# Side-chain changes in a nanobody designed against a bacterial OmpA family protein

Target, a bacterial OmpA family protein (possibly a single domain): MAIKVQGYPGSRVVIDGHTDSVGSKEYNQELSVNRAKAVRDYFLTIENLINFQIEIHGYGESQPIAPNETEEGREKNRRVEIIIVP

Starting nanobody, numbered sequentially along the chain: QVQLQESGGGLVQAGGSLRLSCAASGSTSSIDWMGWYRQAPGKEREFVAGITRDGSTNYADSVKGRFTISRDNAKNTVYLQMNSLKPEDTAVYYCAVLLLEEPIGPNRIRTFIGYWGQGTQVTVSS

All structures and effects described here were predicted by computation, and none was tested experimentally.

## Trp33Ile

The Trp33Ile candidate's predicted affinity decreased relative to the starting design, which served as the reference. In CDR1, the binder's Trp33 had rested against target helix residues Asp41, Tyr42 and Thr45 and hydrogen-bonded to Thr45. Isoleucine offers neither a broad ring nor a side-chain hydrogen-bond donor, which may explain the loss, although the candidate could not be placed reliably.

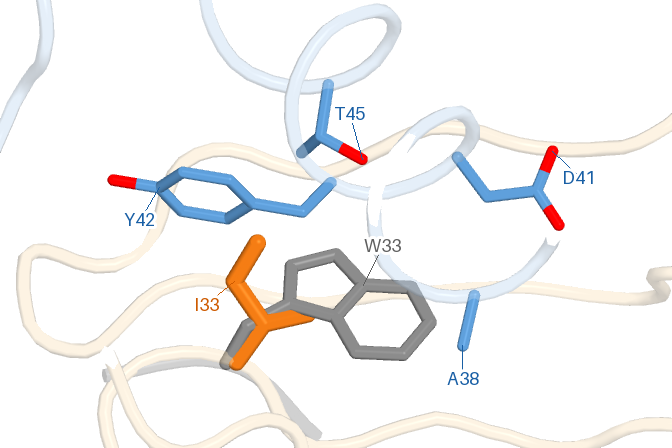
Trp33Ile laid onto the reference pose, with the old side chain in gray, the new one in orange and target Ala38, Asp41, Tyr42 and Thr45 in blue. These views use one predicted model apiece and draw its polar contacts as dashes; the text counts only contacts that most of the models share.

## Gly50Ala

For Gly50Ala, the model indicated impaired binding. The binder's Gly50, in CDR2, had only grazed target Thr45, and the alanine candidate had no dependable pose. Even a methyl group may have crowded this site or disturbed a backbone shape that suited glycine.

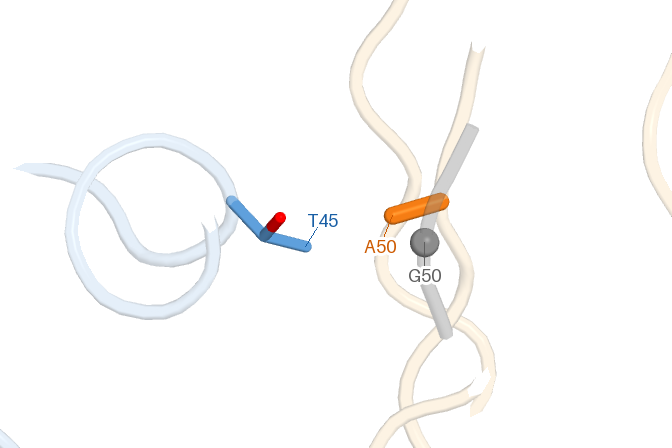
Gly50Ala beside target Thr45.

## Gly50Leu/Ile109Arg/Gly114Arg

With Gly50Leu/Ile109Arg/Gly114Arg in place, the binder was predicted to underperform the reference by a wide margin. In CDR3, Ile109 had formed a backbone hydrogen bond with target Ile82, and Gly114 had brushed target Arg35. No trustworthy pose emerged. Bulk at binder position 50 and a positive charge near target Arg35 were plausible liabilities, but the effects could not be separated.

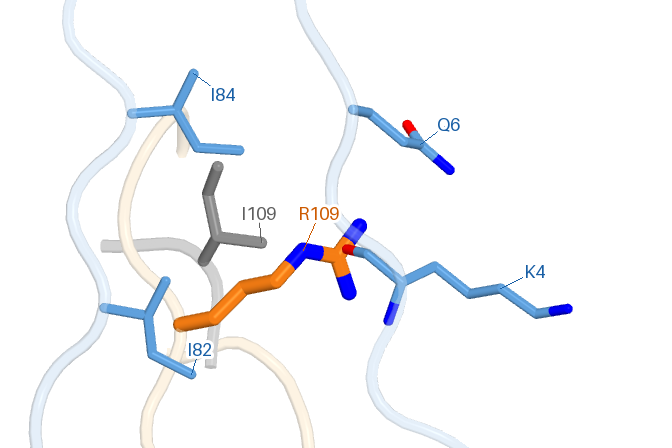
Ile109Arg with target Lys4, Gln6, Ile82 and Ile84.

## Leu100Asp/Phe112Asn/Ile113Leu

The CDR3 changes Leu100Asp/Phe112Asn/Ile113Leu left the computed hold on the target neither tighter nor looser. Asp100 lost leucine's contact with target Met1. Phe112 had lain against target Ile3, Val39, Tyr42 and Ile82, with a backbone hydrogen bond to Val80, whereas Asn112 only skimmed target Glu75 and Arg78.

In exchange, position 113 moved from the edge of target Arg78 onto Arg35 and Val39, forming a backbone hydrogen bond to Arg35. Binder Asp32 also bonded to target Tyr42, and binder Ile104 met target Glu81. This rearrangement may have offset the lost hydrophobic contacts. The changes were not kept.

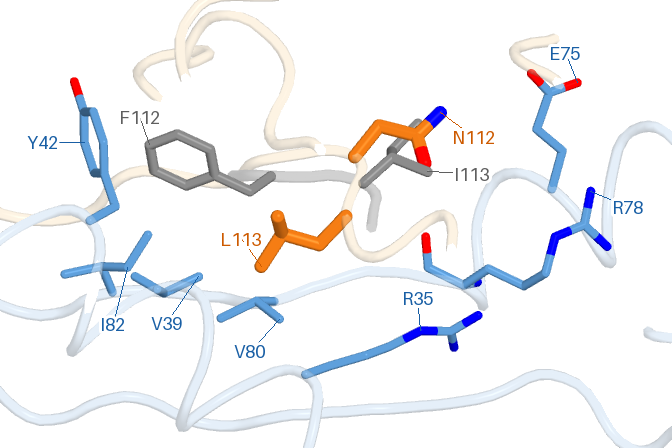
Phe112Asn and Ile113Leu with target residues including Arg35, Val39, Tyr42 and Arg78.

## Thr57Asn/Asn58Ile/Ile109Gln

The Thr57Asn/Asn58Ile/Ile109Gln candidate's predicted affinity was maintained. In CDR2, position 57 stayed at the fringe of target Thr45, while Ile58 added target Leu44 to asparagine's contact with Thr45. However, Gln109 lost the backbone bond to target Ile82, binder Thr52 left target Ile46, and binder Glu101 approached the like-charged target Glu75. Gains and losses may have cancelled, and the reference stood.

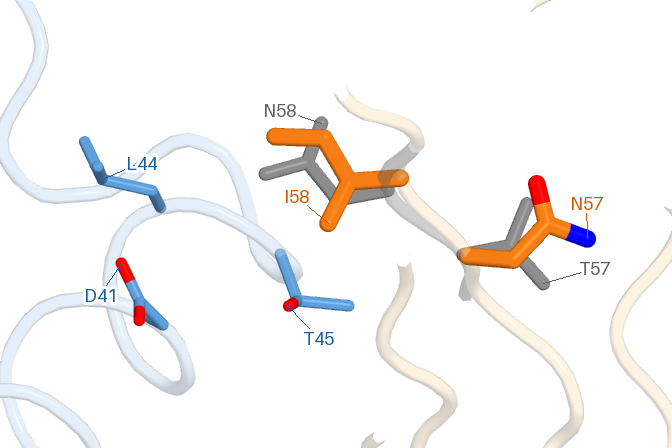
Asn58Ile and Thr57Asn with target Asp41, Leu44 and Thr45.

## Trp33Gln

Modelling of Trp33Gln indicated severely impaired binding, and the candidate's position on the target was uncertain. Glutamine can donate a hydrogen bond, as tryptophan did to target Thr45, but lacks the flat surface that also covered Asp41 and Tyr42. Hydrogen-bonding capacity alone thus appeared insufficient.

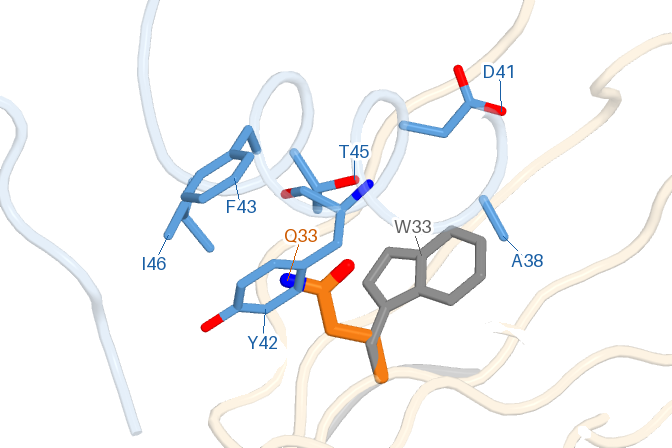
Trp33Gln laid onto the reference pose, with target residues including Asp41, Tyr42 and Thr45.

## Tyr115Trp

With Tyr115Trp in place, the binder matched the reference in predicted binding. Tyr115, in CDR3, had made no lasting target contact, whereas the larger ring reached target Arg78. Binder Gln1 gained a hydrogen bond to target Glu75, but binder Glu44 lost its salt bridge to target Lys37, and binder Arg110 pressed against the like-charged target Arg79. The change was not adopted.

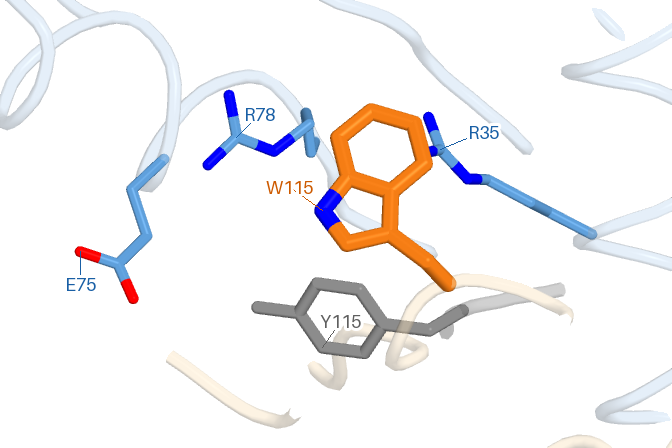
Tyr115Trp with target Arg35, Glu75 and Arg78.

## Asp32Tyr/Thr52Trp/Leu100Pro

Asp32Tyr/Thr52Trp/Leu100Pro made the computed hold on the target much looser. In the reference, binder Asp32 had hydrogen-bonded to the backbone of target Met1, Thr52 had sat against target Thr45 and Ile46, and Leu100 had touched Met1. The new rings may have been too bulky, or proline may have distorted CDR3. Without a reliable pose or single-change comparisons, the cause remained open.

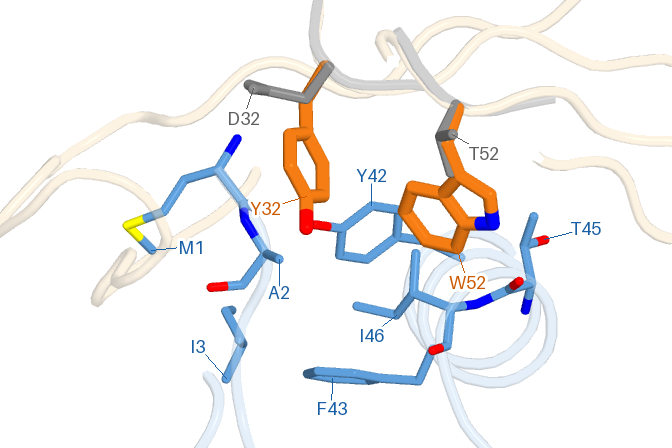
Thr52Trp and Asp32Tyr laid onto the reference pose, with target residues including Met1, Tyr42, Thr45 and Ile46.

## Arg110Gln

Predicted affinity was maintained with Arg110Gln. Like arginine, glutamine at this CDR3 position contacted target Ile3 and formed a backbone hydrogen bond with Ile82, and it now also leaned on Ile82. Elsewhere, binder Gln1 and Gly114 gained backbone hydrogen bonds to the target, while binder Trp33 lost its packing against target Thr45. The positive charge seemed dispensable, but the reference was retained.

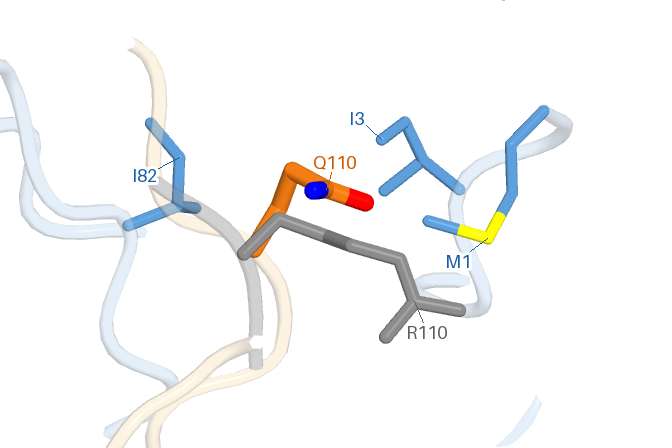
Arg110Gln with target Met1, Ile3 and Ile82.

## Gly50Ser

For Gly50Ser, the model indicated greatly impaired binding and gave no credible pose. Serine might in principle hydrogen-bond to the nearby target Thr45, yet it fared worse than alanine. With small polar and nonpolar side chains both disfavored, the site probably needed glycine's minimal size or backbone freedom.

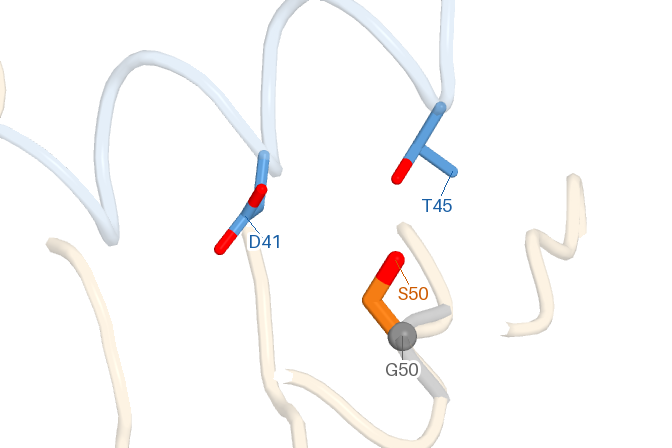
Gly50Ser laid onto the reference pose, with target Asp41 and Thr45.

## Leu98Asp

With Leu98Asp in place, the binder was predicted to underperform the reference. Leu98, in CDR3, had nestled against target Ala38, Val39 and Tyr42, a largely nonpolar face of the helix. The candidate's pose was unresolved, but burying a carboxylate there without a compensating charge would probably be costly.

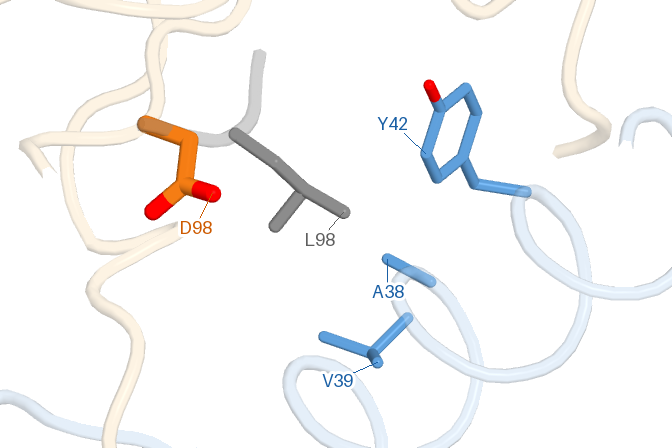
Leu98Asp with target Ala38, Val39 and Tyr42.

## Ile109Leu

Ile109Leu left the computed hold on the target essentially unchanged. Leucine preserved the backbone hydrogen bond with target Ile82 and added contact with Ile84, while binder Gly114 gained a backbone bond to target Arg35. These additions brought no clear benefit, and the change was not carried forward.

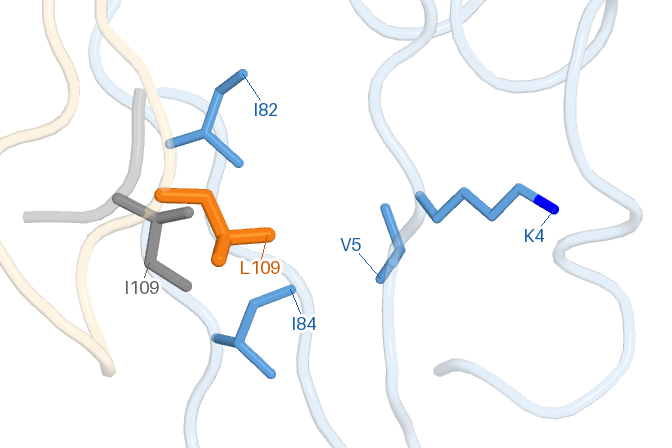
Ile109Leu with target Lys4, Val5, Ile82 and Ile84.

## Trp33Val

The Trp33Val candidate's predicted affinity decreased sharply, again without a dependable pose. Valine was presumably too short to span target Asp41, Tyr42 and Thr45, and its side chain cannot hydrogen-bond. Together with isoleucine and glutamine, it pointed to a need for tryptophan's large ring.

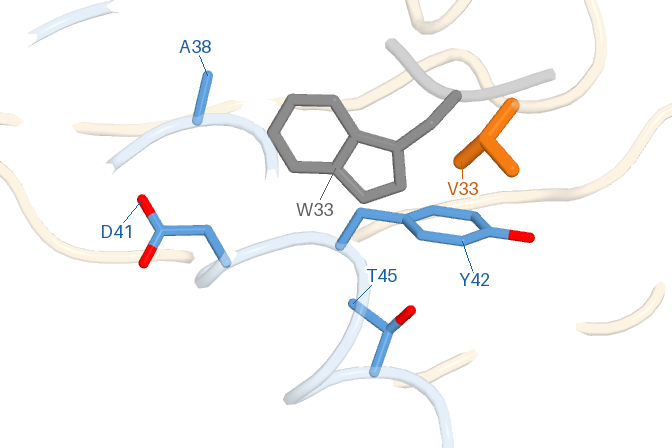
Trp33Val with target Ala38, Asp41, Tyr42 and Thr45.

## Gly114Asp

For Gly114Asp, the model indicated improved binding. Glycine had made only glancing contact with target Arg35, whereas aspartate lay against it and formed a salt bridge. Charge complementarity probably outweighed the contact lost between binder Thr52 and target Ile46. It was also consistent with the poor result of the earlier candidate that included arginine here. This candidate became the reference.

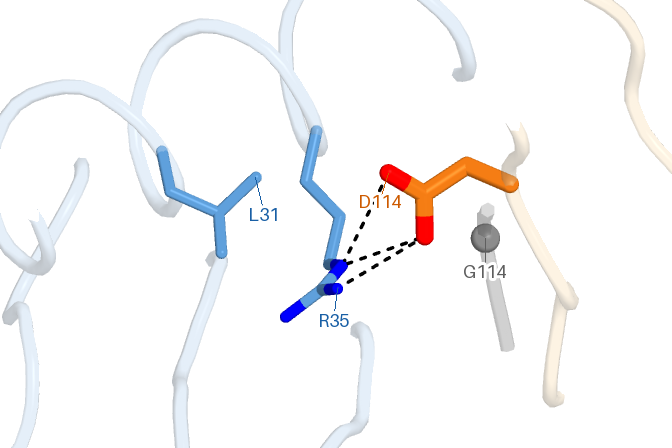
Gly114Asp with target Leu31 and Arg35.

## Arg110Trp

With Arg110Trp in place, the binder was predicted to outperform the Gly114Asp reference. Arginine had contacted target Ile3 and Ile82. Tryptophan kept both, reached target Phe43 and formed a backbone hydrogen bond with target Val80, while binder Phe112 also gained contact with Phe43. Fuller coverage of this hydrophobic patch was the likely benefit, and the change was carried forward alongside Asp114.

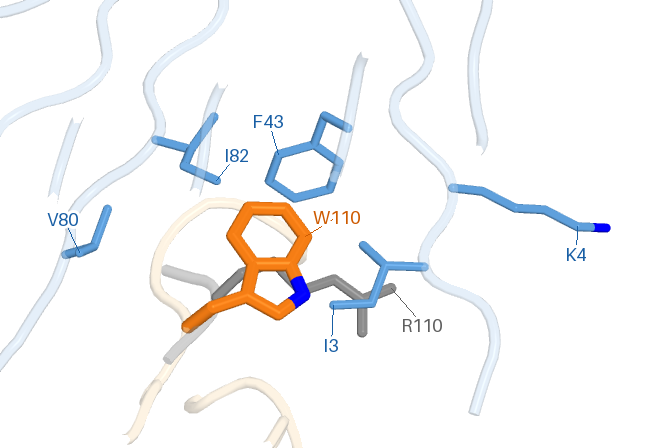
Arg110Trp with target Ile3, Lys4, Phe43, Val80 and Ile82.

## Leu100Trp

Leu100Trp loosened the computed hold on the target. In the updated reference, Leu100 contacted target Met1, Ile3 and Tyr42, and tryptophan met the same residues. The contacts therefore did not explain the decline, and leucine was retained.

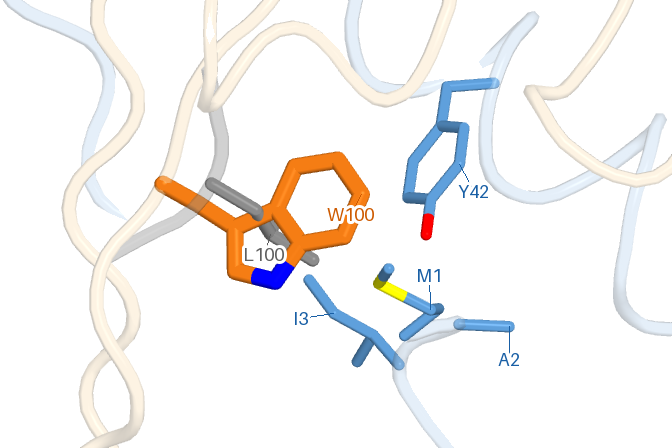
Leu100Trp with target Met1, Ala2, Ile3 and Tyr42, showing the reference binder laid onto the new pose.

## Asn58Trp/Glu101Leu/Trp110Gly

The Asn58Trp/Glu101Leu/Trp110Gly candidate's predicted affinity increased. Where Asn58 had contacted only target Thr45, tryptophan also covered Leu44 and the loop residue Ile50. In CDR3, Glu101 had grazed target Met1, and Leu101 made no persistent contact.

Gly110 gave up all of tryptophan's interactions, but binder Ile109 now settled against target Val5, Phe43 and Ile82. The hydrophobic patch thus stayed covered, perhaps because glycine let the loop rearrange. No single change could be credited, and all three were kept.

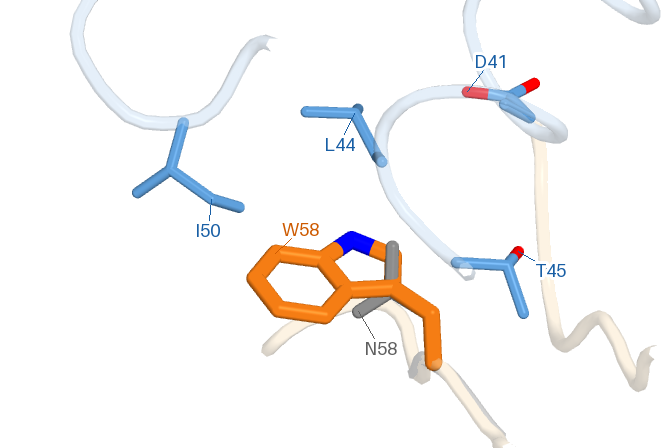
Asn58Trp with target Asp41, Leu44, Thr45 and Ile50.

## Final design and the target's preferences

The best design differed from the start by Asn58Trp/Glu101Leu/Arg110Gly/Gly114Asp. It had a confidently modelled interface and far better predicted binding.

Final sequence: QVQLQESGGGLVQAGGSLRLSCAASGSTSSIDWMGWYRQAPGKEREFVAGITRDGSTWYADSVKGRFTISRDNAKNTVYLQMNSLKPEDTAVYYCAVLLLLEPIGPNRIGTFIDYWGQGTQVTVSS

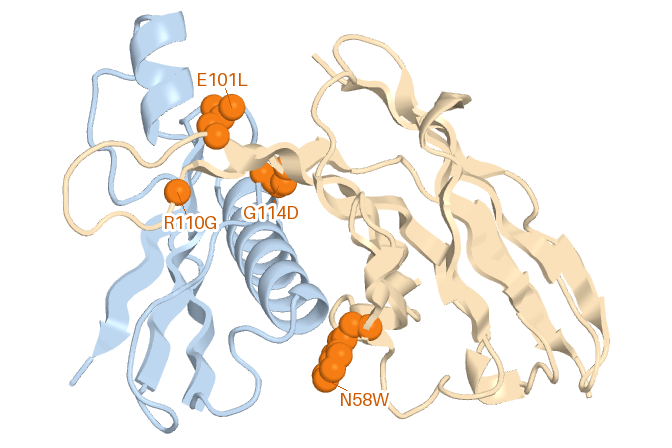
The final complex, with the target in pale blue, the binder in pale orange and side chains that differ from the start as orange spheres.

The predictions favored broad coverage of the target's helical surface. Binder Trp33 supplied a large ring over target Asp41, Tyr42 and Thr45, and Leu98 a nonpolar side chain against Ala38, Val39 and Tyr42. Binder Trp58 extended the coverage to target Leu44 and Ile50, although its contribution was not isolated.

The adjoining target patch of Ile3, Val5, Phe43 and Ile82 suited hydrophobic side chains from CDR3, finally provided by Ile109 and flanked by Leu100 and Phe112. Which residue covered it seemed flexible: tryptophan and glycine at binder position 110 each appeared in an improved design, and Phe112 was replaced without net loss in one rearranged candidate.

Among polar contacts, the predictions favored an acidic residue at binder position 114, opposite target Arg35. The binder's framework added a salt bridge from Glu44 to target Lys37 and hydrogen bonds from Tyr37 to target Asp41 and from Gln39 to target Glu30, though these positions were never varied.

The predictions argued against smaller side chains at binder position 33, any side chain at position 50, a negative charge at position 98 and tryptophan at position 100. They favored keeping the Trp33, Gly50 and Leu98 core intact while building charge complementarity and hydrophobic contact around it.